# Tuning a nanobody against a bacterial zinc-finger protein

The surface this nanobody covered was made largely of loops: a cysteine-bearing region rich in acidic side chains, next to a short helix and a more hydrophobic stretch near the C-terminus. It belongs to a transcription factor zinc-finger domain-containing protein from Pseudomonadota.

Target sequence: MLCPRCEQGDVVKAKIIAEKTCLFVCQECEASWFLCEDIGVKAFIDFGVYMESIGLKPLWSELQIMPE

Starting nanobody (VHH): QVQLQESGGGLVQPGGSLRLSCAASGFNFSRSTMYWVRQAPEKGLEWVSTISVNPIRTYYKDSVKGRFTVSRDNAKNTLYLQMNSLKPEDAAQYYCAKRPKYKFGSLYEDDIFVYRGQGTQVTVSS

Structure prediction before any mutation:
């Protein structure tokens, strides 16, 4: 699905490997949401901001890309 | 086609400063999160810094926090890395990088940034 933040990237579902939490993350600008229904409805959080808040590296090596 | 060209490397003494530049083309630079990575001899690629899009957020590897500053000039399609208080362990080939799109089910766990330039060498000699 098209990212509403940057209007060019795809938002993908990803699982944070170290936790049970899933994120919806734009592949270009890295805007993130916790629920699919929040995309374009609620304010995004930056992927790096969230990852650092839970003590993880702000890197996609912490993620597993999931089927939609 | 994504093109990235790094410049500004050189030889400095410990404690010295350098400013790296990265000229970007072939994609919408202003709306892409960008990275700096580096590679020392006989080591893999190492993440250094990340800069997001507006509102800009910056992230740094712990060992460079307070010494390195990443910035971008979207009007010039240029990424910068200001490196202060350089140490011998900072010596490396430095690359700017853009993340490729991953397909679902992808398990590429290393911090490989497929789109990067030829790099620019930073050498710190005592």
């Amino acid at each position: 699905m098209l990212c509403p933040r940057c209007e060019q990237g795809d938002v993908v579902k990803a699982k944070i490997i170290a936790e049970k939490t899933c994120l919806f993350v734009c592949q270009e600008c890295e805007a993130s949401w916790f629920l699919c229904e929040d995309i374009g409805v609620k304010a995004f959080i930056d992927f790096g901001v969230y990852m650092e808040s839970i003590g993880l590296k702000p890197l996609w090596s912490e993620l597993q890309i999931m089927p939609e | 086609q994504v093109q990235l060209q790094e410049s500004g490397g050189g030889l400095v003494q410990p404690g010295g400063s350098l400013r790296l530049s990265c000229a970007a083309s072939g994609f919408n630079f202003s709306r892409s999160t960008m990275y700096w990575v580096r590679q020392a001899p006989e080591k893999g690629l190492e993440w250094v810094s990340t800069i997001s899009v507006n509102p800009i957020r910056t992230y740094y590897k712990d060992s460079v926090k307070g010494r390195f500053t990443v910035s971008r000039d979207n009007a010039k399609n240029t990424l910068y890395l200001q490196m202060n208080s350089l140490k011998p362990e900072d010596a490396a080939q430095y690359y700017c990088a853009k993340r490729p799109k991953y397909k679902f089910g992808s398990l590429y766990e290393d911090d490989i940034f497929v789109y990067r330039g030829q790099g620019t060498q930073v050498t710190v000699s005592s």

All structures and binding outcomes here were predicted by computation, and none was measured. Numbering runs sequentially along each chain, without an antibody scheme. Every mutation was in the binder and was made on the best design so far, called the baseline; it was carried forward only where I say so.

## Trial 1: S32Y and V53S

Ser32 in CDR1 hydrogen-bonded to target Gln8 and Glu28, while Val53 in CDR2 rested against target Arg5 and Cys29. What the pair did to predicted binding was weaken it greatly. No reliable pose emerged, so the contacts could not explain the loss or divide the blame.

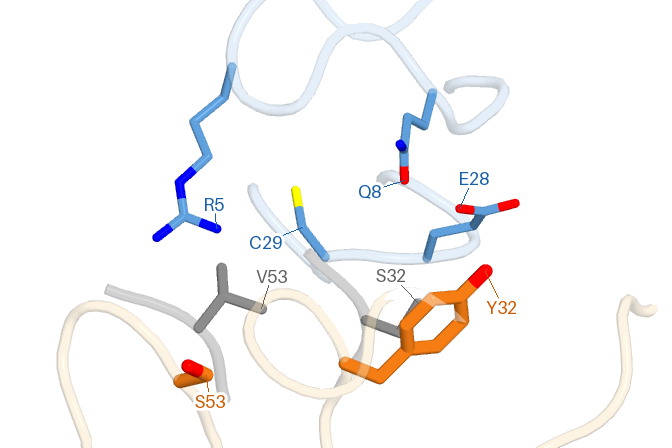
S32Y and V53S near target Arg5, Gln8, Glu28 and Cys29, with old side chains gray, new ones orange and target residues blue. In every panel, a dashed line is a polar contact in that particular model; only those that persist from model to model count as bonds in the text.

## Trial 2: Y35W

Tyr35 in CDR1 hydrogen-bonded to target Glu30. According to the structural model, Y35W sharply decreased binding. The complex could not be placed with confidence. Tryptophan lacks the hydroxyl and is bulkier, and either difference might have mattered.

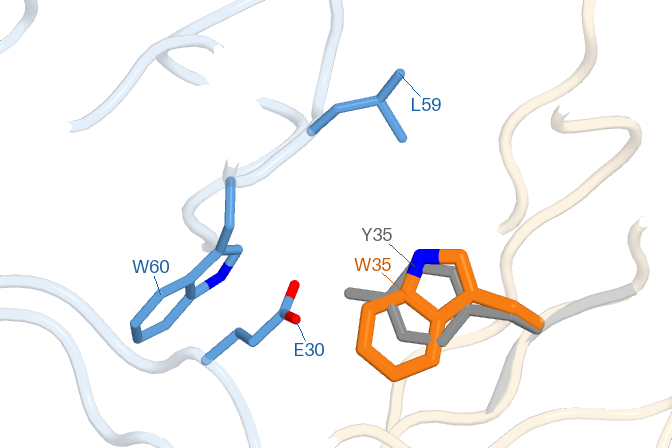
Y35W laid onto the earlier design's pose, with target Glu30, Leu59 and Trp60.

## Trial 3: R31K

Arg31 in CDR1 formed a salt bridge with target Glu7 and hydrogen bonds with target Cys6 and Gln8. In silico, R31K raised affinity, and it joined the baseline. Lysine gave up those polar links and lay against target Cys6 and Gln8, while binder Phe104 picked up target Met66. Its slimmer tip may have let the binder settle better, though the contacts offered no clear explanation.

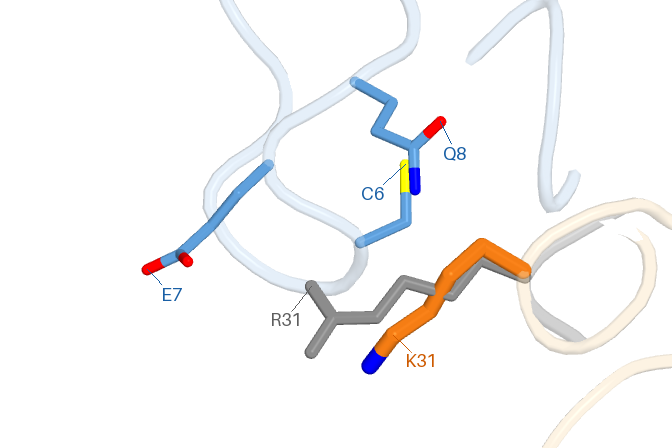
R31K beside target Cys6, Glu7 and Gln8.

## Trial 4: S32R and E109R

Ser32 hydrogen-bonded to target Glu28; Glu109 in CDR3 had no consistent partner. Carrying both arginines, the binder was impaired in predicted binding relative to the baseline. Arg32 formed a salt bridge with target Glu28, but binder Lys98 lost its own, and Arg109 only grazed target Ser61. Arg32 may simply have displaced an existing partner, although neither mutation was tested alone.

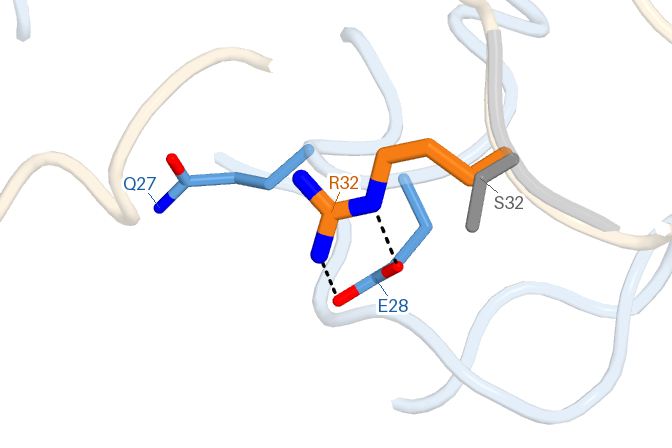
S32R with target Gln27 and Glu28.

## Trial 5: S52K

Ser52 in CDR2 lightly touched target Asp46. With S52K, the modelled binder held the target far less firmly. No dependable pose remained. Despite the nearby negative charge, there was probably too little room for lysine.

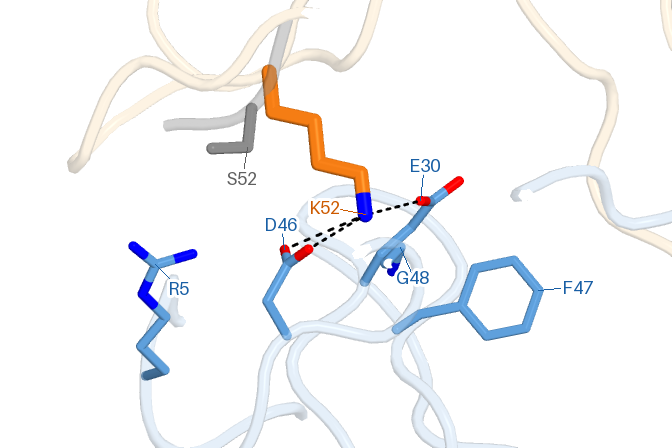
S52K amid target Arg5, Glu30, Asp46, Phe47 and Gly48.

## Trial 6: P55W

Pro55 in CDR2 brushed target Arg5, Phe44 and Asp46. The computed effect of P55W was to weaken binding greatly. Tryptophan found no lasting contact, and binder Thr33 lost its hold on target Cys29. Proline's compact, rigid ring may have helped shape the loop.

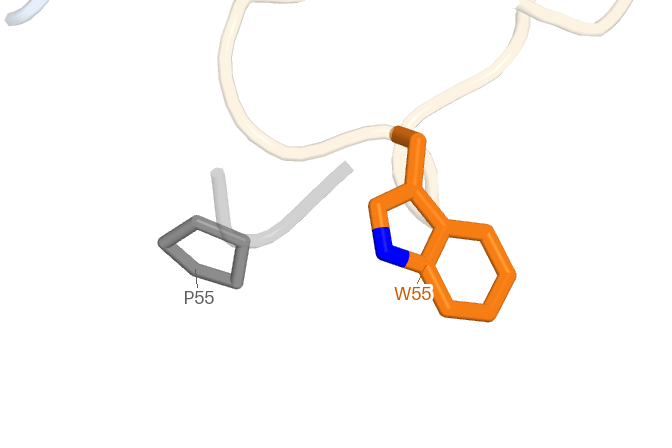
P55W, with the old binder laid onto the new pose and no target residue near enough to draw.

## Trial 7: N54S and R57S

In CDR2, Asn54 bonded through its backbone to target Arg5, while Arg57 leaned on target Val49 and formed a salt bridge with target Asp46. According to the model, the two serines increased binding, and both entered the baseline. Ser54 kept the backbone bond, whereas Ser57 scarcely reached the old partners. That salt bridge was evidently dispensable, but the contacts did not reveal why the pair helped or which mutation was responsible.

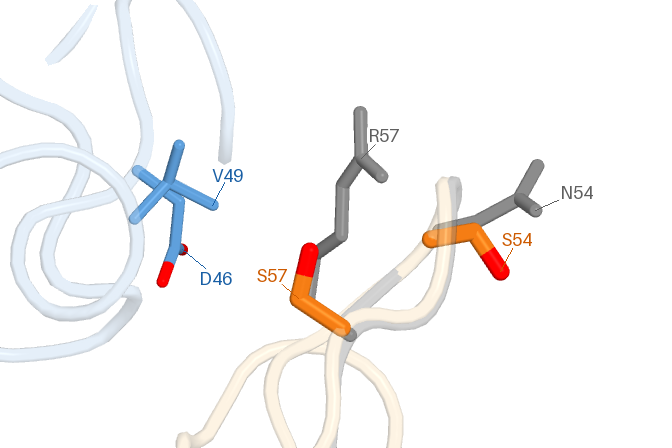
R57S and N54S with target Asp46 and Val49.

## Trial 8: V53S

Val53 nestled against target Arg5 and Cys29, its backbone also bonding to that arginine. In silico, V53S alone lowered affinity steeply. Serine kept only faint contact with either residue, suggesting that valine's branched, nonpolar bulk seated this loop. This mutation could have accounted for much of the loss in trial 1.

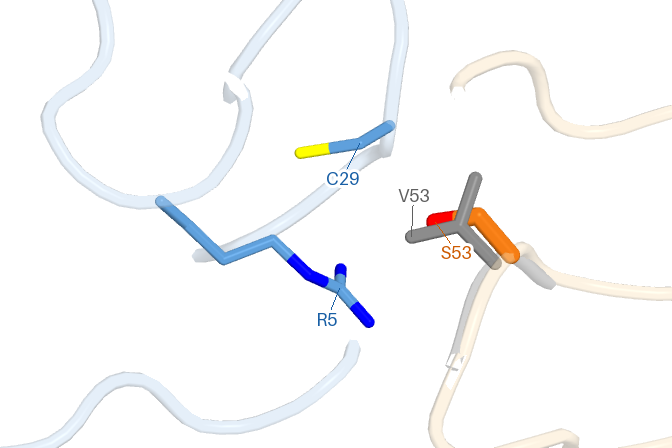
V53S next to target Arg5 and Cys29.

## Trial 9: K31F and Y35R

Lys31 lay against target Cys6 and Gln8, and Tyr35 hydrogen-bonded to target Glu30. Carrying this pair, the binder fell below the baseline in predicted binding. Phe31 retained the same neighbours, while Arg35 made a salt bridge with target Glu30 and a hydrogen bond to the backbone of target Pro58. These plausible contacts did not explain the decline, and neither mutation was isolated.

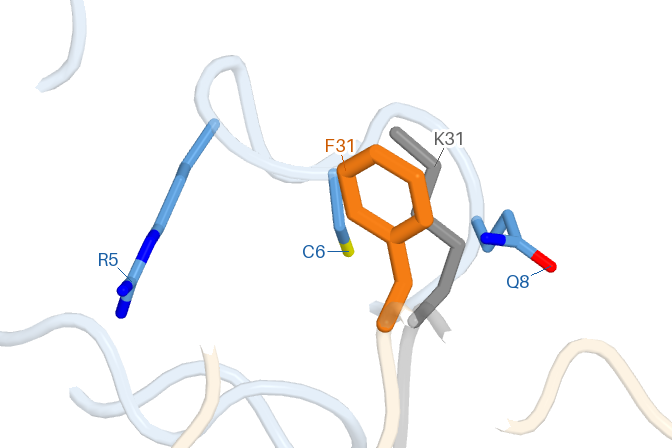
K31F with target Arg5, Cys6 and Gln8.

## Trial 10: S32Y and Y102G

Ser32 bonded to target Glu28. Tyr102 in CDR3 packed against target Trp60 and Ile65, with a backbone bond to target Gln27. With both mutations, the binder was predicted to hold on much less firmly. Tyr32 and the Gly102 backbone bonded to target Glu28, which lost its salt bridge to binder Lys98. Crowding there and the loss of Tyr102's ring could both have contributed.

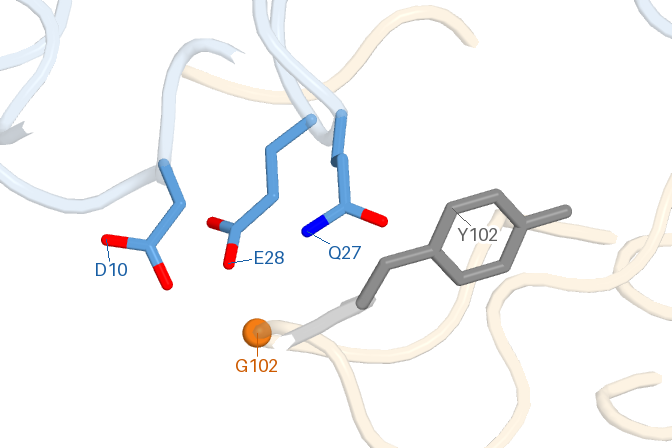
Y102G with target Asp10, Gln27 and Glu28, the old binder laid onto the new pose.

## Trial 11: P55G and Y59K

Pro55 rested on target Phe44. Tyr59, also in CDR2, lay across target Gly48, Val49, Glu52 and Pro58, hydrogen-bonding to target Asp46 and the Val49 backbone. What these mutations did to modelled binding was weaken it severely. Lys59 gained a salt bridge with target Glu52 but lost tyrosine's hydrogen bonds, Gly55 made no stable contact, and binder Val53 and Ser54 released target Arg5. The pair seemed to unseat CDR2.

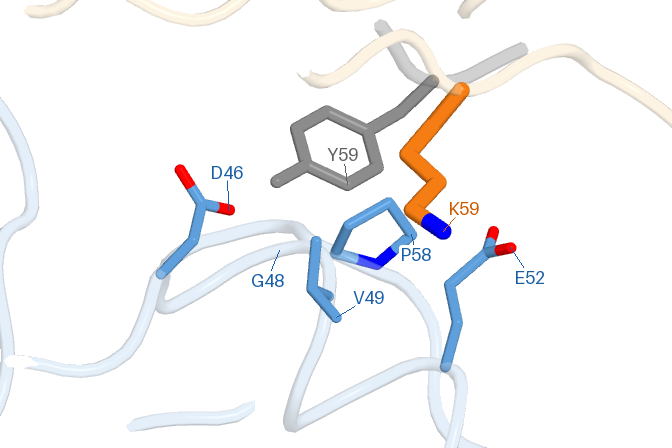
Y59K among target Asp46, Gly48, Val49, Glu52 and Pro58.

## Trial 12: S32N

Here Ser32, the hydrogen-bond partner of target Glu28, was changed alone. According to the model, S32N decreased binding. Asparagine only skimmed that glutamate, and binder Lys98 again lost its salt bridge to it. The same loss had accompanied arginine and tyrosine, suggesting that serine's small size let it share the acid with Lys98.

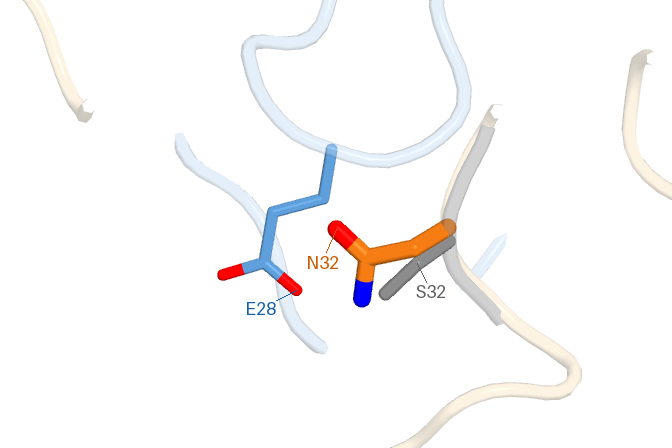
S32N beside target Glu28.

## Trial 13: Y108L

Tyr108 in CDR3 made only glancing contact with target Ser61 and Leu63. In silico, Y108L raised affinity, and it was carried forward. Leucine tucked against target Trp60, Leu63 and Ile65, although binder Asn28 lost touch with target Gln8. A compact, branched side chain apparently fitted this hydrophobic patch better than a long, polar-tipped ring.

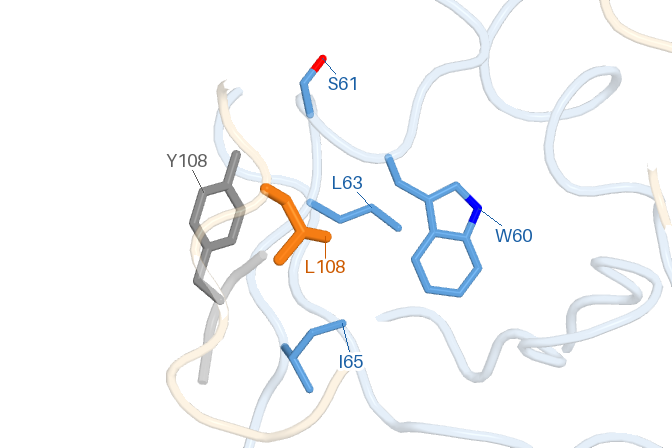
Y108L with target Trp60, Ser61, Leu63 and Ile65, the old binder laid onto the new pose.

## Trial 14: Y102G

Tyr102, still against target Trp60 and Ile65, was now mutated alone. Carrying Y102G, the binder was impaired in computed binding compared with the baseline. The backbone bond to target Gln27 survived, but the ring's packing vanished, and binder Leu108 slipped off target Trp60 and Leu63. Tyrosine probably both covered the patch and braced the leucine.

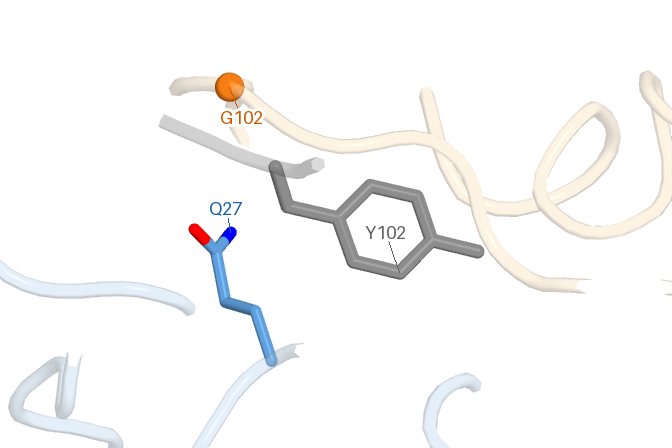
Y102G with target Gln27, the old binder laid onto the new pose.

## Trial 15: R99W

Arg99 in CDR3 formed a salt bridge with target Glu30 and lay against target Trp60. With R99W, the modelled binder held the target far less firmly. The new ring still met target Trp60, but the salt bridge disappeared and binder Tyr102 lost contact with that tryptophan. The position seemed to need charge as well as packing.

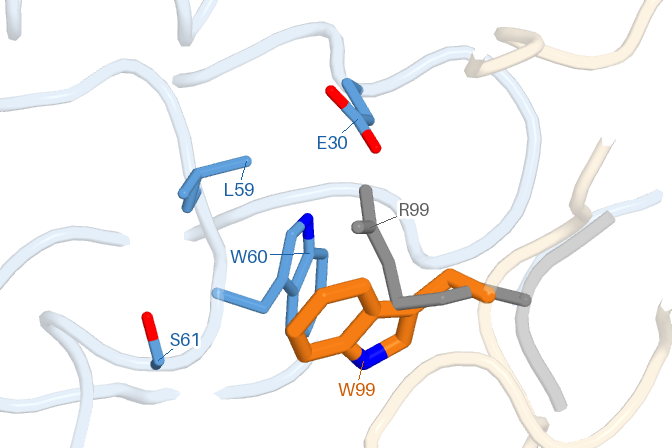
R99W near target Glu30, Leu59, Trp60 and Ser61.

## Trial 16: K101A

Lys101 in CDR3 made a salt bridge with target Asp10. The predicted effect of K101A was to weaken binding. Alanine merely brushed target Gln27, and binder Leu108 lost target Leu63. The missing charge pair was the likeliest cause.

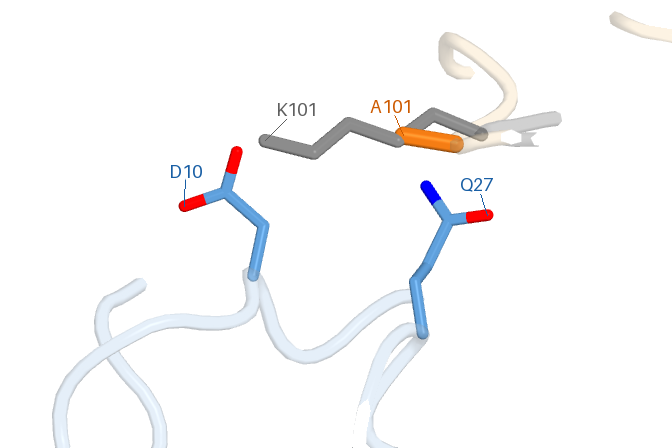
K101A with target Asp10 and Gln27.

## Trial 17: K101T

The same lysine, paired with target Asp10, was next replaced by threonine. According to the model, K101T decreased binding. Threonine packed against target Gln27 but could not supply the salt bridge. Together with alanine, this pointed to a need for lysine's reach and positive charge.

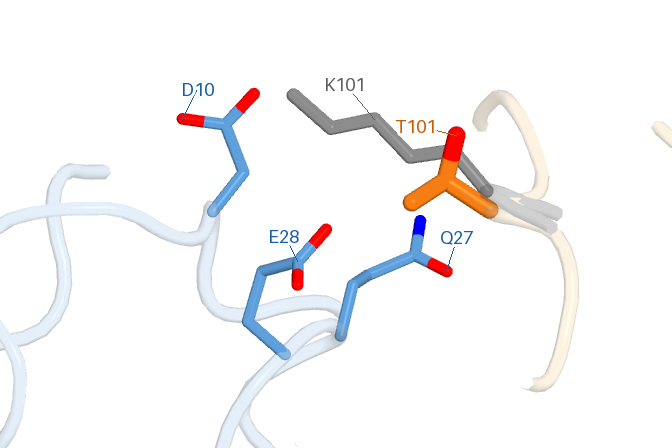
K101T with target Asp10, Gln27 and Glu28.

## Trial 18: L108T

Leu108 sat against target Trp60, Leu63 and Ile65. In silico, L108T lowered affinity. Threonine only grazed target Ser61, presumably being too short and polar for the patch. New links elsewhere, including a backbone bond from binder Gly105 to target Ile65 and a salt bridge from binder Glu109 to target Lys57, did not compensate.

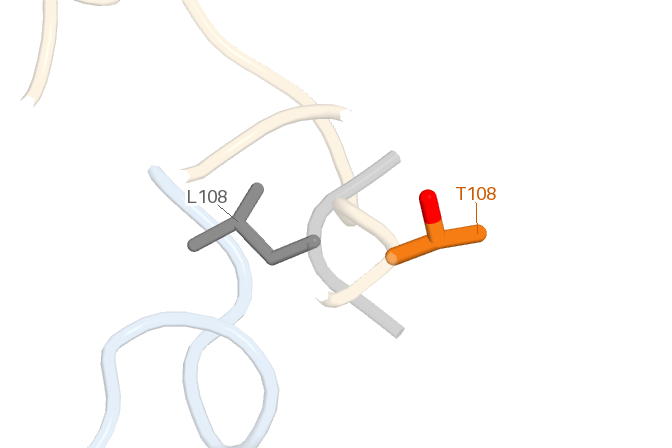
L108T, with the old binder laid onto the new pose and no target residue near enough to draw.

## Trial 19: S52G and G105N

Ser52 lightly touched target Arg5 and Asp46, and Gly105 in CDR3 just reached target Ile65. Carrying both mutations, the binder fell far below the baseline in predicted binding. Gly52 had no persistent contact, and Asn105 skimmed target Ile65 and Pro67. Binder Val53 and Ser54 lost their backbone bonds to target Arg5, and binder Tyr102 left target Ile65. Adding or removing glycine changes backbone freedom, so either loop might have been disturbed.

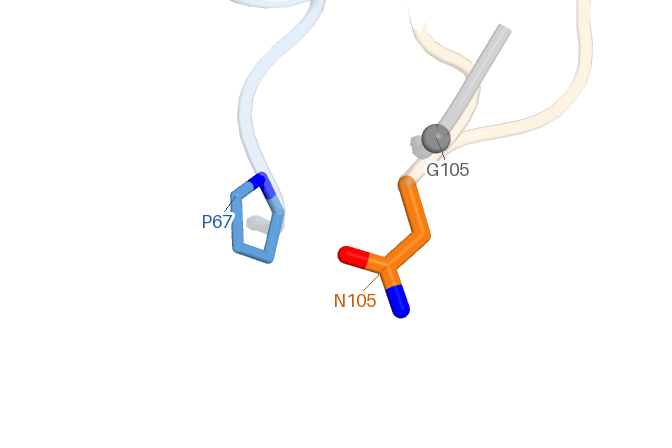
G105N beside target Pro67.

## The best design and what this target wants

The best design came from trial 13 and combined R31K, N54S, R57S and Y108L. Its predicted binding was far better than the starting nanobody's, and its interface was modelled with confidence.

Final sequence: QVQLQESGGGLVQPGGSLRLSCAASGFNFSKSTMYWVRQAPEKGLEWVSTISVSPISTYYKDSVKGRFTVSRDNAKNTLYLQMNSLKPEDAAQYYCAKRPKYKFGSLLEDDIFVYRGQGTQVTVSS

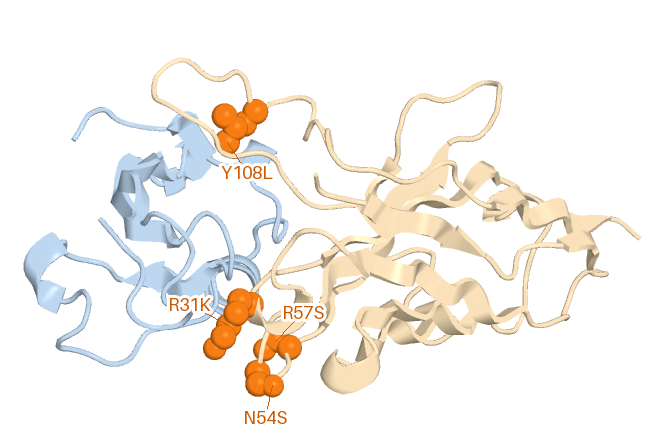
The whole final complex, with the target pale blue, the binder pale orange and side chains differing from the start as orange spheres.

The predictions favored positive CDR3 side chains facing the target's acids: binder Lys98 at target Glu28, Arg99 at target Glu30 and Lys101 at target Asp10. Beside them, they favored neutral hydrogen bonding from CDR1, with a small Ser32, Thr33 against the target backbone and Tyr35 reaching target Glu30. Lysine was preferred to arginine at binder position 31.

For packing, the models favored binder Tyr102 and Leu108 on the patch formed by target Trp60, Leu63 and Ile65. Binder Phe104 covered target Met66 and Pro67, and framework Trp47 covered target Pro58 and Leu59. The preferred CDR2 kept nonpolar Val53, rigid Pro55 and aromatic Tyr59, with small serines at 52, 54 and 57.

The predictions argued against extra bulk at binder positions 32, 35, 52 and 55, against removing the charge at 99 or 101, and against trimming the packing side chains at 53, 102 or 108 to small ones. They also gave little reason to chase new salt bridges, since several variants gained one and still fared worse.